# Substitutions in a minibinder against a U-box domain-containing protein from Emiliania huxleyi

Target sequence: MLEDEARRGADEASGSAPQGAPQPPEPAAESEVPPELLCPLSFDVMTDPVICASGQTYERSAIEKWFAMGKRTDPMSGSVLESTFLVPNVALRSMCRRYEQKDS

Starting binder sequence: MLKELIEAVKEGKLGDAEAVTEVVKQIIEAVKTKDPELAAVLKEYKDDVKEILKSSEGMRAGRKLLKENPEVSGIDIYYFLDDLD

A model of the two together, with the target as the first chain:
């Protein structure tokens, strides 16, 4: 008499993935690139997003080039950074990796 | 003209894609030509311009326009803006 209440909730589910669920991977179109995946410094989809001392996220190669050109400021705010240390944005990197696998 | 476009974008809260695209076009033109009149406006409105560039519409326009102008990179734009001071 217990066979259906717990076990059926997940599987029988009215097609557990309603059609409003995350859509299947599609070739990336420019109009469909989520803006949070774009680097404001390079204007490209990030592959290795990093957080700088200001708290802003940039593509690693872009912000490193900015520093290599002699800048120690946050490109967005113009504020002087207390260090050029970069911290990986792990959650965003995961999203970027998923997008990158579709963008081939 | 560029000044008026920037002010119009600010009032529209960055939702006017056509105006944002034109602002980004003129930024790229300033980087390519070093036009002192464009540079003077960009210096005056530097913070507003950076807000436009980082907006969703600004990033989309920049991505498209930089592909059409491969001699200019996004880093060149920000370096140009930062160097105006």
């Amino acid at each position: 008499m217990l066979e259906d209440e717990a076990r059926r909730g997940a599987d029988e589910a009215s097609g557990s993935a309603p059609q409003g669920a995350p859509q299947p991977p599609e070739p990336a179109a420019e109009s469909e690139v989520p803006p949070e995946l774009l680097c404001p410094l390079s204007f490209d989809v990030m592959t290795d997003p990093v957080i700088c001392a200001s708290g802003q996220t940039y593509e690693r190669s872009a912000i490193e080039k900015w520093f290599a050109m002699g800048k120690r400021t946050d490109p967005m705010s113009g504020s002087v950074l207390e260090s050029t240390f970069l911290v990986p944005n792990v959650a965003l990197r995961s999203m970027c990796r998923r997008y990158e696998q579709k963008d081939s | 003209m560029l000044k008026e476009l920037i002010e119009a974008v600010k009032e529209g809260k960055l939702g006017d894609a056509e105006a944002v695209t034109e602002v980004v076009k003129q930024i790229i033109e300033a980087v390519k030509t070093k036009d002192p009149e464009l540079a003077a406006v960009l210096k005056e409105y530097k913070d507003d311009v950076k807000e436009i560039l980082k907006s969703s519409e600004g990033m989309r326009a920049g991505r498209k326009l930089l592909k059409e102008n491969p001699e200019v990179s996004g880093i060149d734009i920000y370096y140009f803006l930062d160097d105006l001071d």

All structures and binding outcomes here come from prediction, and none from measurement.

## 1. K54G

K54G is expected to help. In binder helix 3, K54 rests against target M76, whereas glycine only grazes P40 and M76. Binder Y78 gains packing against target P40, so removing the long side chain may let the surfaces settle closer. This variant becomes the parent sequence.

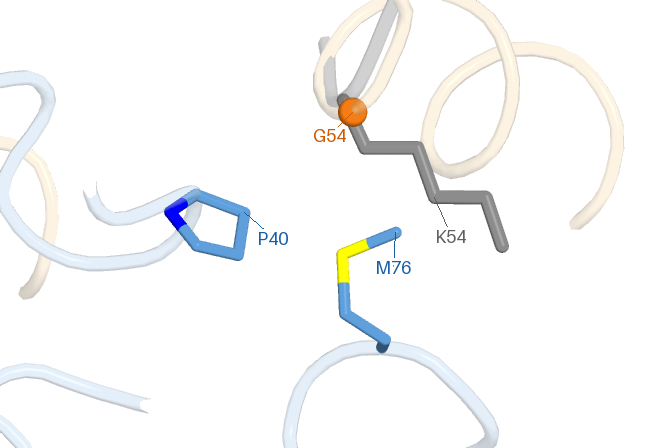
K54G beside target P40 and M76, with the old side chain gray, the new one orange and target residues blue. Each close-up shows one of several predicted models, with close polar atoms joined by dashes; the text follows the consensus of the predictions, so the two can differ.

## 2. L53F + R60I + L66I + Y79F

Together, these substitutions are expected to hurt. F53 and I60 keep their predecessors' contacts, and F79 adds target W66, but I66 nearly loses target F43. Binder I75 also trades target L41 and M69 for W66. Looser hydrophobic packing may be responsible, and the parent sequence stays.

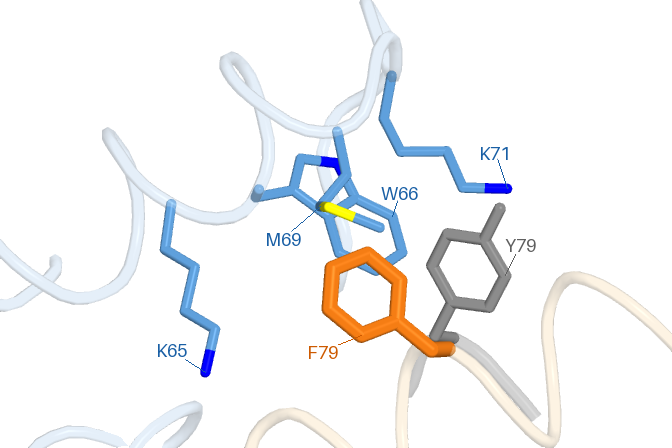
Y79F with target K65, W66, M69 and K71.

## 3. S56D + L66M + I75V + D83S

No appreciable change is expected from this set. In helix 5, the shorter V75 exchanges target M69 for W66 and forms a backbone-to-backbone hydrogen bond with L41. D56 and M66 stay on target P35 and F43, respectively, while S83 has no steady contact. Gains and losses may cancel, and none of the substitutions is kept.

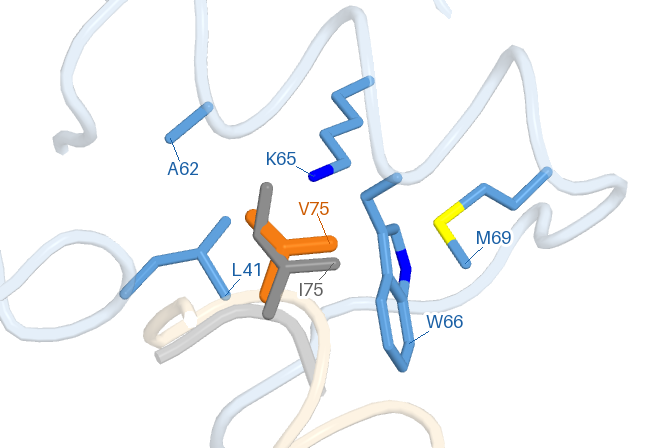
I75V with target L41, A62, K65, W66 and M69.

## 4. K50R + I75K + Y79F + D82E

This combination is expected to hurt and is discarded. R50, F79 and E82 all add contacts, including a hydrogen bond from E82 to target T73. However, K75 loses target L41 and A62, and binder Y78 stops packing against P40 and M76. A charged side chain may suit the largely nonpolar site around position 75 poorly, though it is not tested alone.

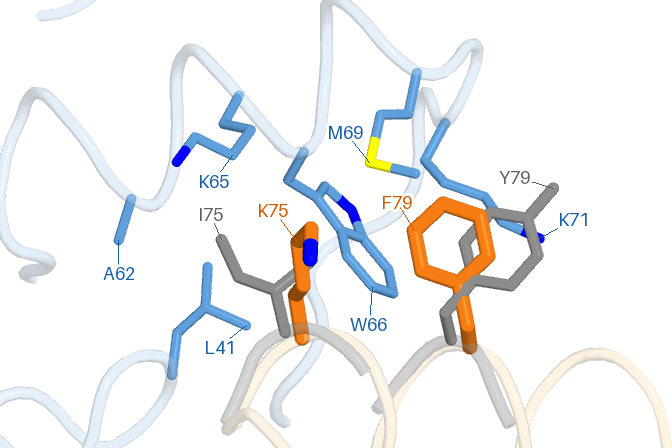
I75K and Y79F with target L41, A62, K65, W66, M69 and K71.

## 5. L66M

On its own, L66M is expected to hurt, so leucine stays. Both side chains lie against target F43 from helix 4, and the contacts do not explain the difference. The other substitutions in step 3 may have masked this cost.

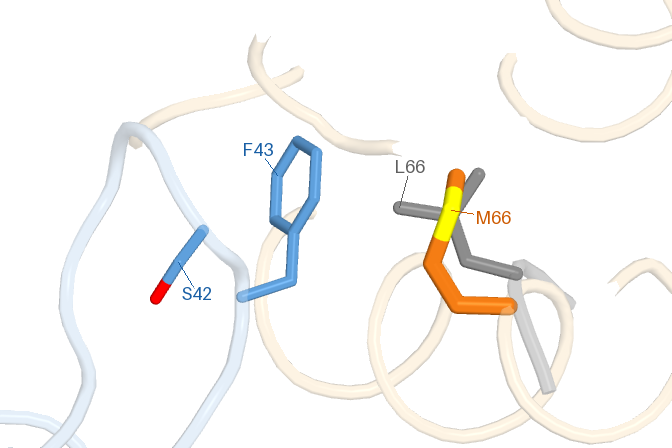
L66M near target S42 and F43.

## 6. K64R

K64R is expected to make little difference and is not kept. Neither side chain at this helix 4 position steadily touches the target, and the positive charge is conserved.

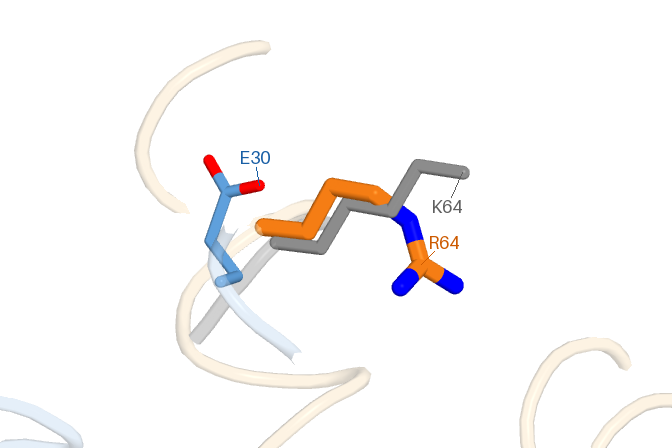
K64R near target E30.

## 7. K50E + G62S + R63Q

These substitutions are expected to hurt greatly. E50 loses the hydrogen bond that lysine donates to the backbone of target P75, a role a carboxylate cannot fill. Q63 still touches target F43 but gives up the salt bridge to D44. Binder Y78 also loses packing against P40 and M76. These losses probably outweigh the new packing of S62 on F43, and the parent sequence stands.

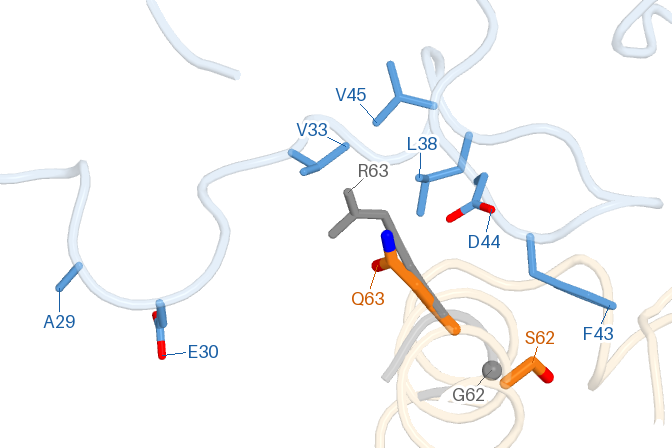
R63Q and G62S with target residues including E30, L38, F43 and D44.

## 8. R63Q + L66I + Y78E

This set, too, is expected to hurt severely and is dropped. From helix 5, Y78 hydrogen-bonds to the backbone of target P40 and packs against P40, L41, F43, W66, P75 and M76. Glutamate reaches only L41 and W66, placing a charge in a hydrophobic pocket. Q63 again lacks the salt bridge, while I66 stays on F43, so positions 63 and 78 may share the cost.

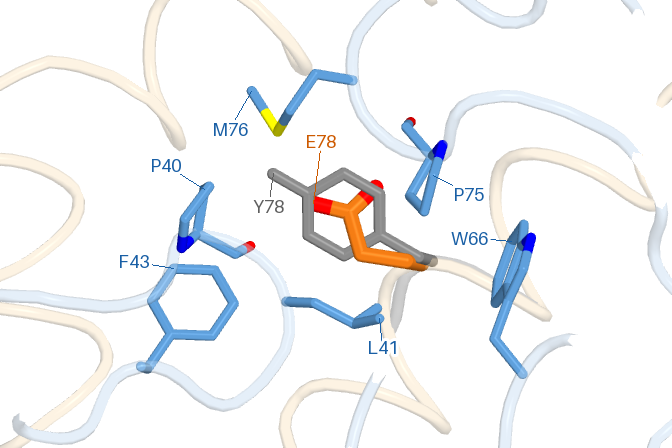
Y78E with target P40, L41, F43, W66, P75 and M76.

## 9. L53A + L66D + Y78R

The three substitutions are expected to hurt considerably and are not retained. A53 and D66 both lose target F43, and R78 keeps only L41 and W66, leaving the F43 ring without much of its nonpolar cover. The hydrogen bond from binder K50 to target P75 also disappears. Arginine's length apparently cannot replace the broad tyrosine ring.

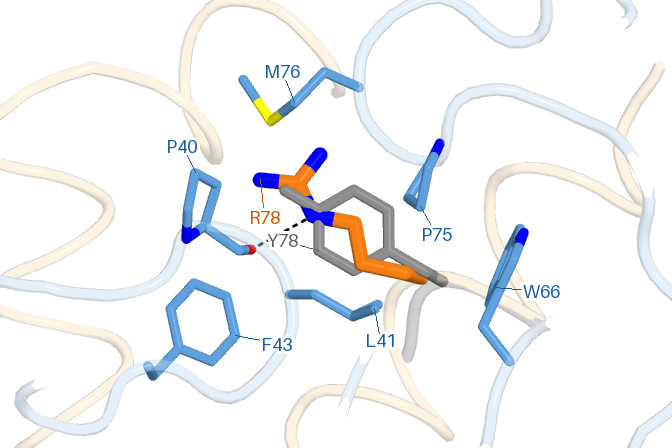
Y78R with target P40, L41, F43, W66, P75 and M76.

## 10. K50R

Alone, K50R is expected to be neutral. Arginine preserves the hydrogen bond to the target P75 backbone and adds S77, while binder Y78 loses M76. Either basic side chain seems able to serve as the donor. The parent sequence keeps lysine.

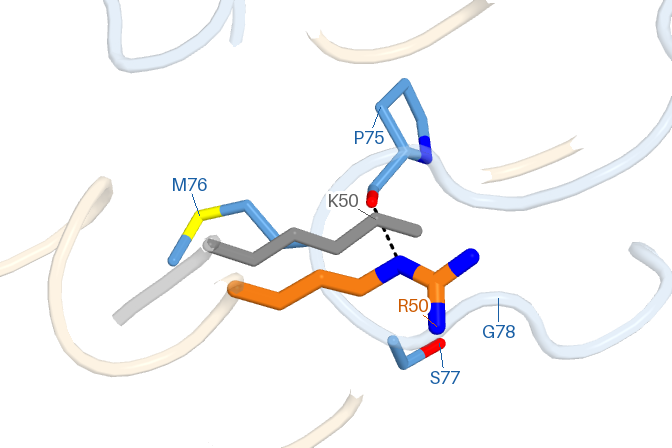
K50R beside target P75, M76, S77 and G78.

## 11. R60Y

R60Y is expected neither to help nor to hurt, and is not adopted. In helix 4, arginine touches target P35. Tyrosine extends the packing to V33 and L38 and hydrogen-bonds to the V33 backbone, yet these extra contacts bring no evident advantage.

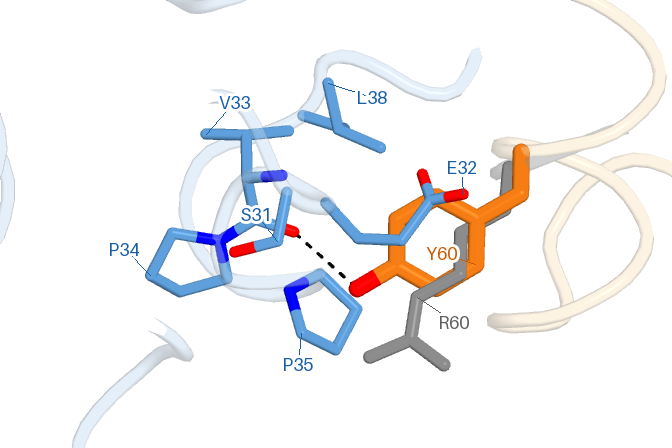
R60Y along target residues including V33, P35 and L38.

## 12. R63K

Little change is expected with R63K. Lysine keeps the salt bridge to target D44 and the packing against F43, and adds L38. Positive charge thus seems to matter more here than arginine's particular shape. R63 remains in the parent sequence.

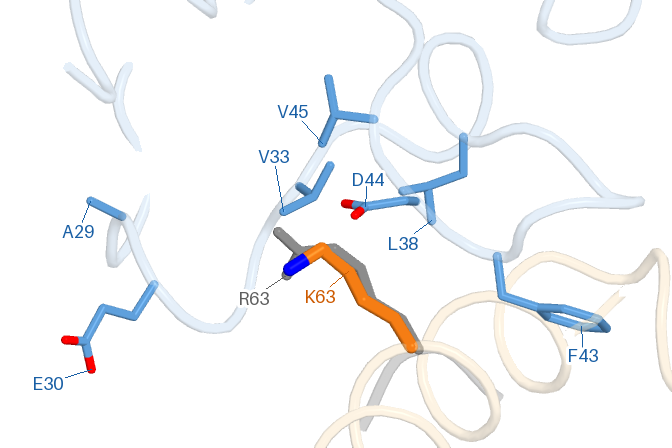
R63K with target residues including E30, L38, F43 and D44.

## 13. S56K + R60Y + I75V + D85Q

This combination is expected to help and becomes the parent sequence. Y60 hydrogen-bonds to the backbone of target S31 and V33. V75 again gains W66 and the backbone bond to L41, and binder S73 now bonds to target K65. K56 stays on target P35, while Q85, in a loop, has no steady contact. R60Y was neutral alone, and I75V belonged to a neutral set, so the benefit cannot be assigned to one substitution.

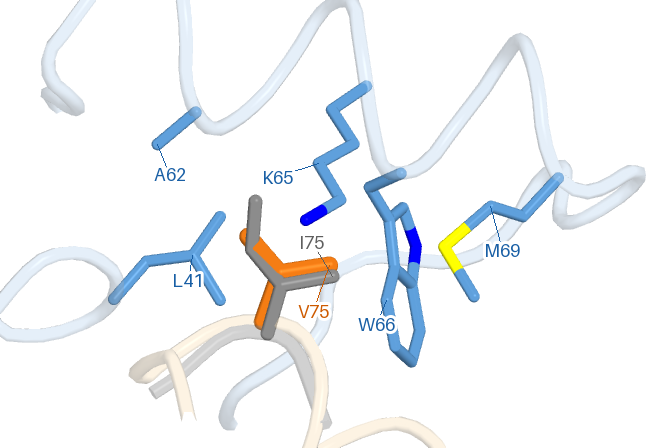
I75V among target L41, A62, K65, W66 and M69.

## 14. Y78Q

By itself, Y78Q is expected to hurt greatly. Glutamine retains the hydrogen bond to the target P40 backbone but loses F43, P75 and M76. The bond alone is therefore insufficient, which suggests that the aromatic ring's packing is central. Tyrosine stays.

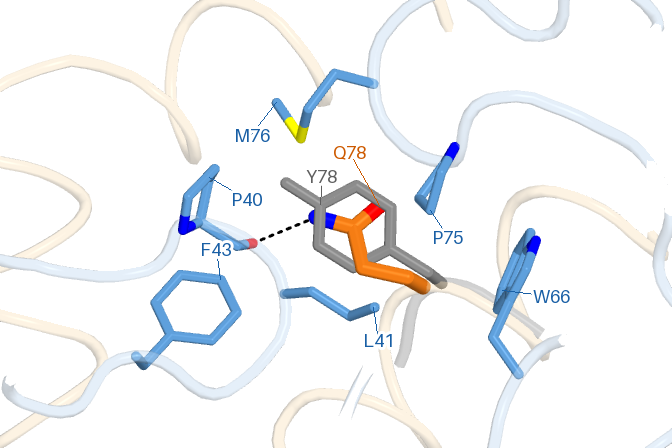
Y78Q with target P40, L41, F43, W66, P75 and M76.

## 15. K50D + L53F + R63N + D82L

These substitutions are expected to hurt badly and are discarded. D50 loses the bond to target P75. N63 exchanges salt bridges with target E30 and D44 for a hydrogen bond to the F43 backbone, and L82 cannot pair with target K71. F53 stays on F43, but the S73 bond to target K65 and V75 packing on W66 disappear. The combined loss of polar anchors is a plausible cause.

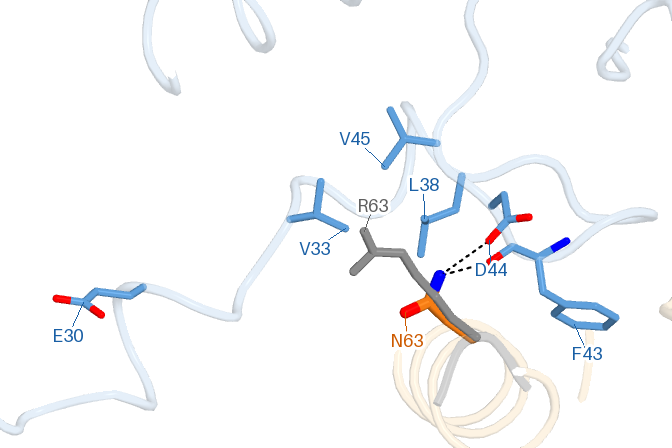
R63N with target residues including E30, F43 and D44.

## 16. Y79V

Y79V is expected to have little effect and is not carried forward. Valine in helix 5 keeps target M69 and K71 and adds W66, while binder R63 gains a hydrogen bond to the target E30 backbone. Unlike its neighbor, position 79 appears not to need a ring.

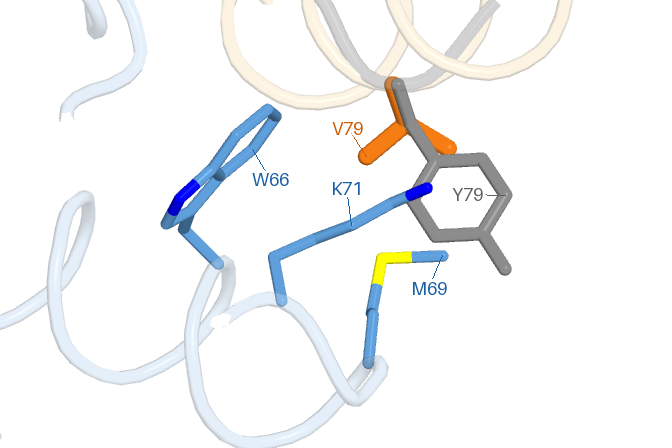
Y79V with target W66, M69 and K71.

## 17. K56R + M59L + G74P + Y78I

This set is expected to hurt substantially, leaving the parent sequence in place. I78 retains much of the hydrophobic packing but loses target F43 and the bond to P40. L59 trades target P35 for F43, while R56 stays on P35. P74 touches target S42, although proline may strain helix 5. The individual costs cannot be separated.

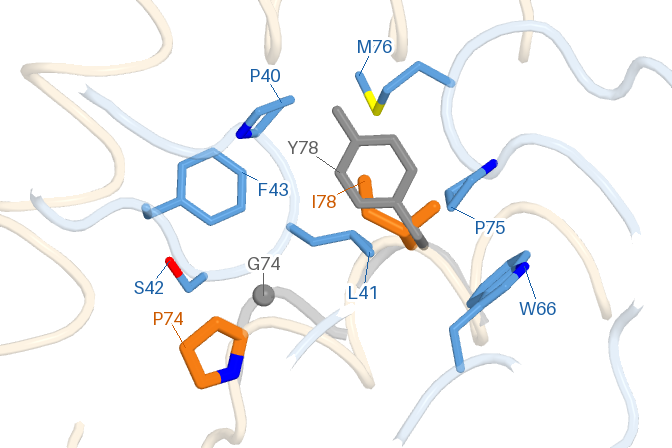
Y78I and G74P with target residues including P40, S42, F43 and W66.

## 18. D47R + K50R + E57Y

Together, these substitutions are expected to help, and all are kept. R50 maintains the bond to target P75 and adds S77, much as in the neutral step 10. Neither R47 in helix 3 nor Y57 in helix 4 steadily touches the target, and binder S73 loses its bond to target K65. The contacts do not explain the gain, although removing acidic residues might suit the negatively charged target.

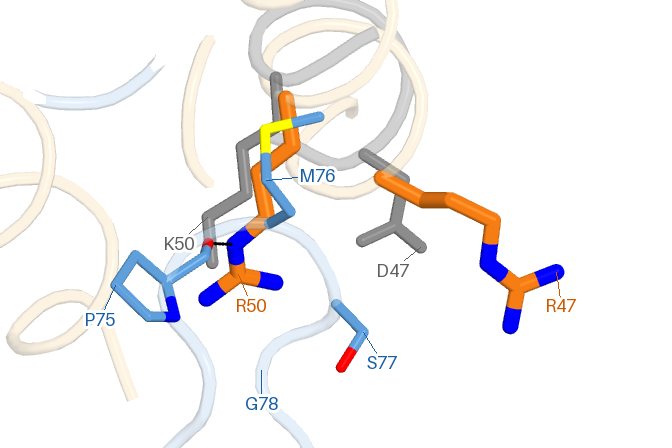
K50R and D47R near target P75, M76, S77 and G78.

## What the predictions favor

The best design comes from step 18 and carries D47R + K50R + K54G + S56K + E57Y + R60Y + I75V + D85Q. It is expected to improve greatly on the starting binder, and its interface is predicted with confidence.

Final binder sequence: MLKELIEAVKEGKLGDAEAVTEVVKQIIEAVKTKDPELAAVLKEYKRDVREILGSKYGMYAGRKLLKENPEVSGVDIYYFLDDLQ

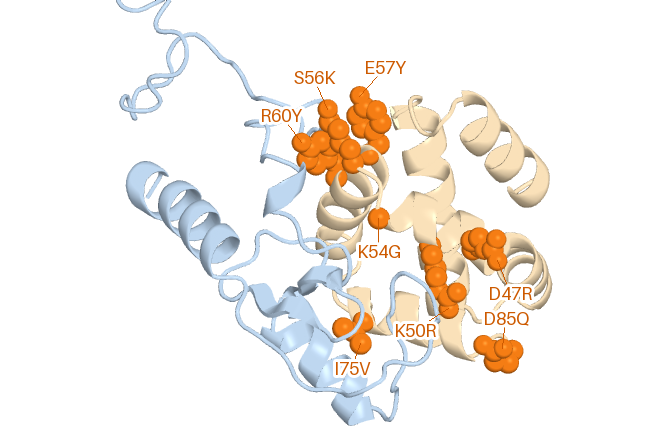
The final complex, with the target pale blue, the binder pale orange and side chains that differ from the start as orange spheres.

The predictions favor a hydrophobic center built on binder Y78, which fills the pocket lined by target P40, L41, F43, W66, P75 and M76 and bonds to the P40 backbone. Binder L53 and L66 cover target F43, M59 rests on P35, L38 and P40, and a nonpolar valine or isoleucine at 75 meets L41 and A62. Glycine is preferred over lysine at 54, while position 79 accepts tyrosine or valine.

Around this center, the favored designs have lysine or arginine at 50 for the target P75 backbone, a positive charge at 63 for target D44, and aspartate at 82 for target K71. The predictions argue against replacing Y78 or putting methionine at 66. With less certainty, since these were tested only in combinations, they also disfavor acids at 50, neutral residues at 63, and charges at 66 or 75.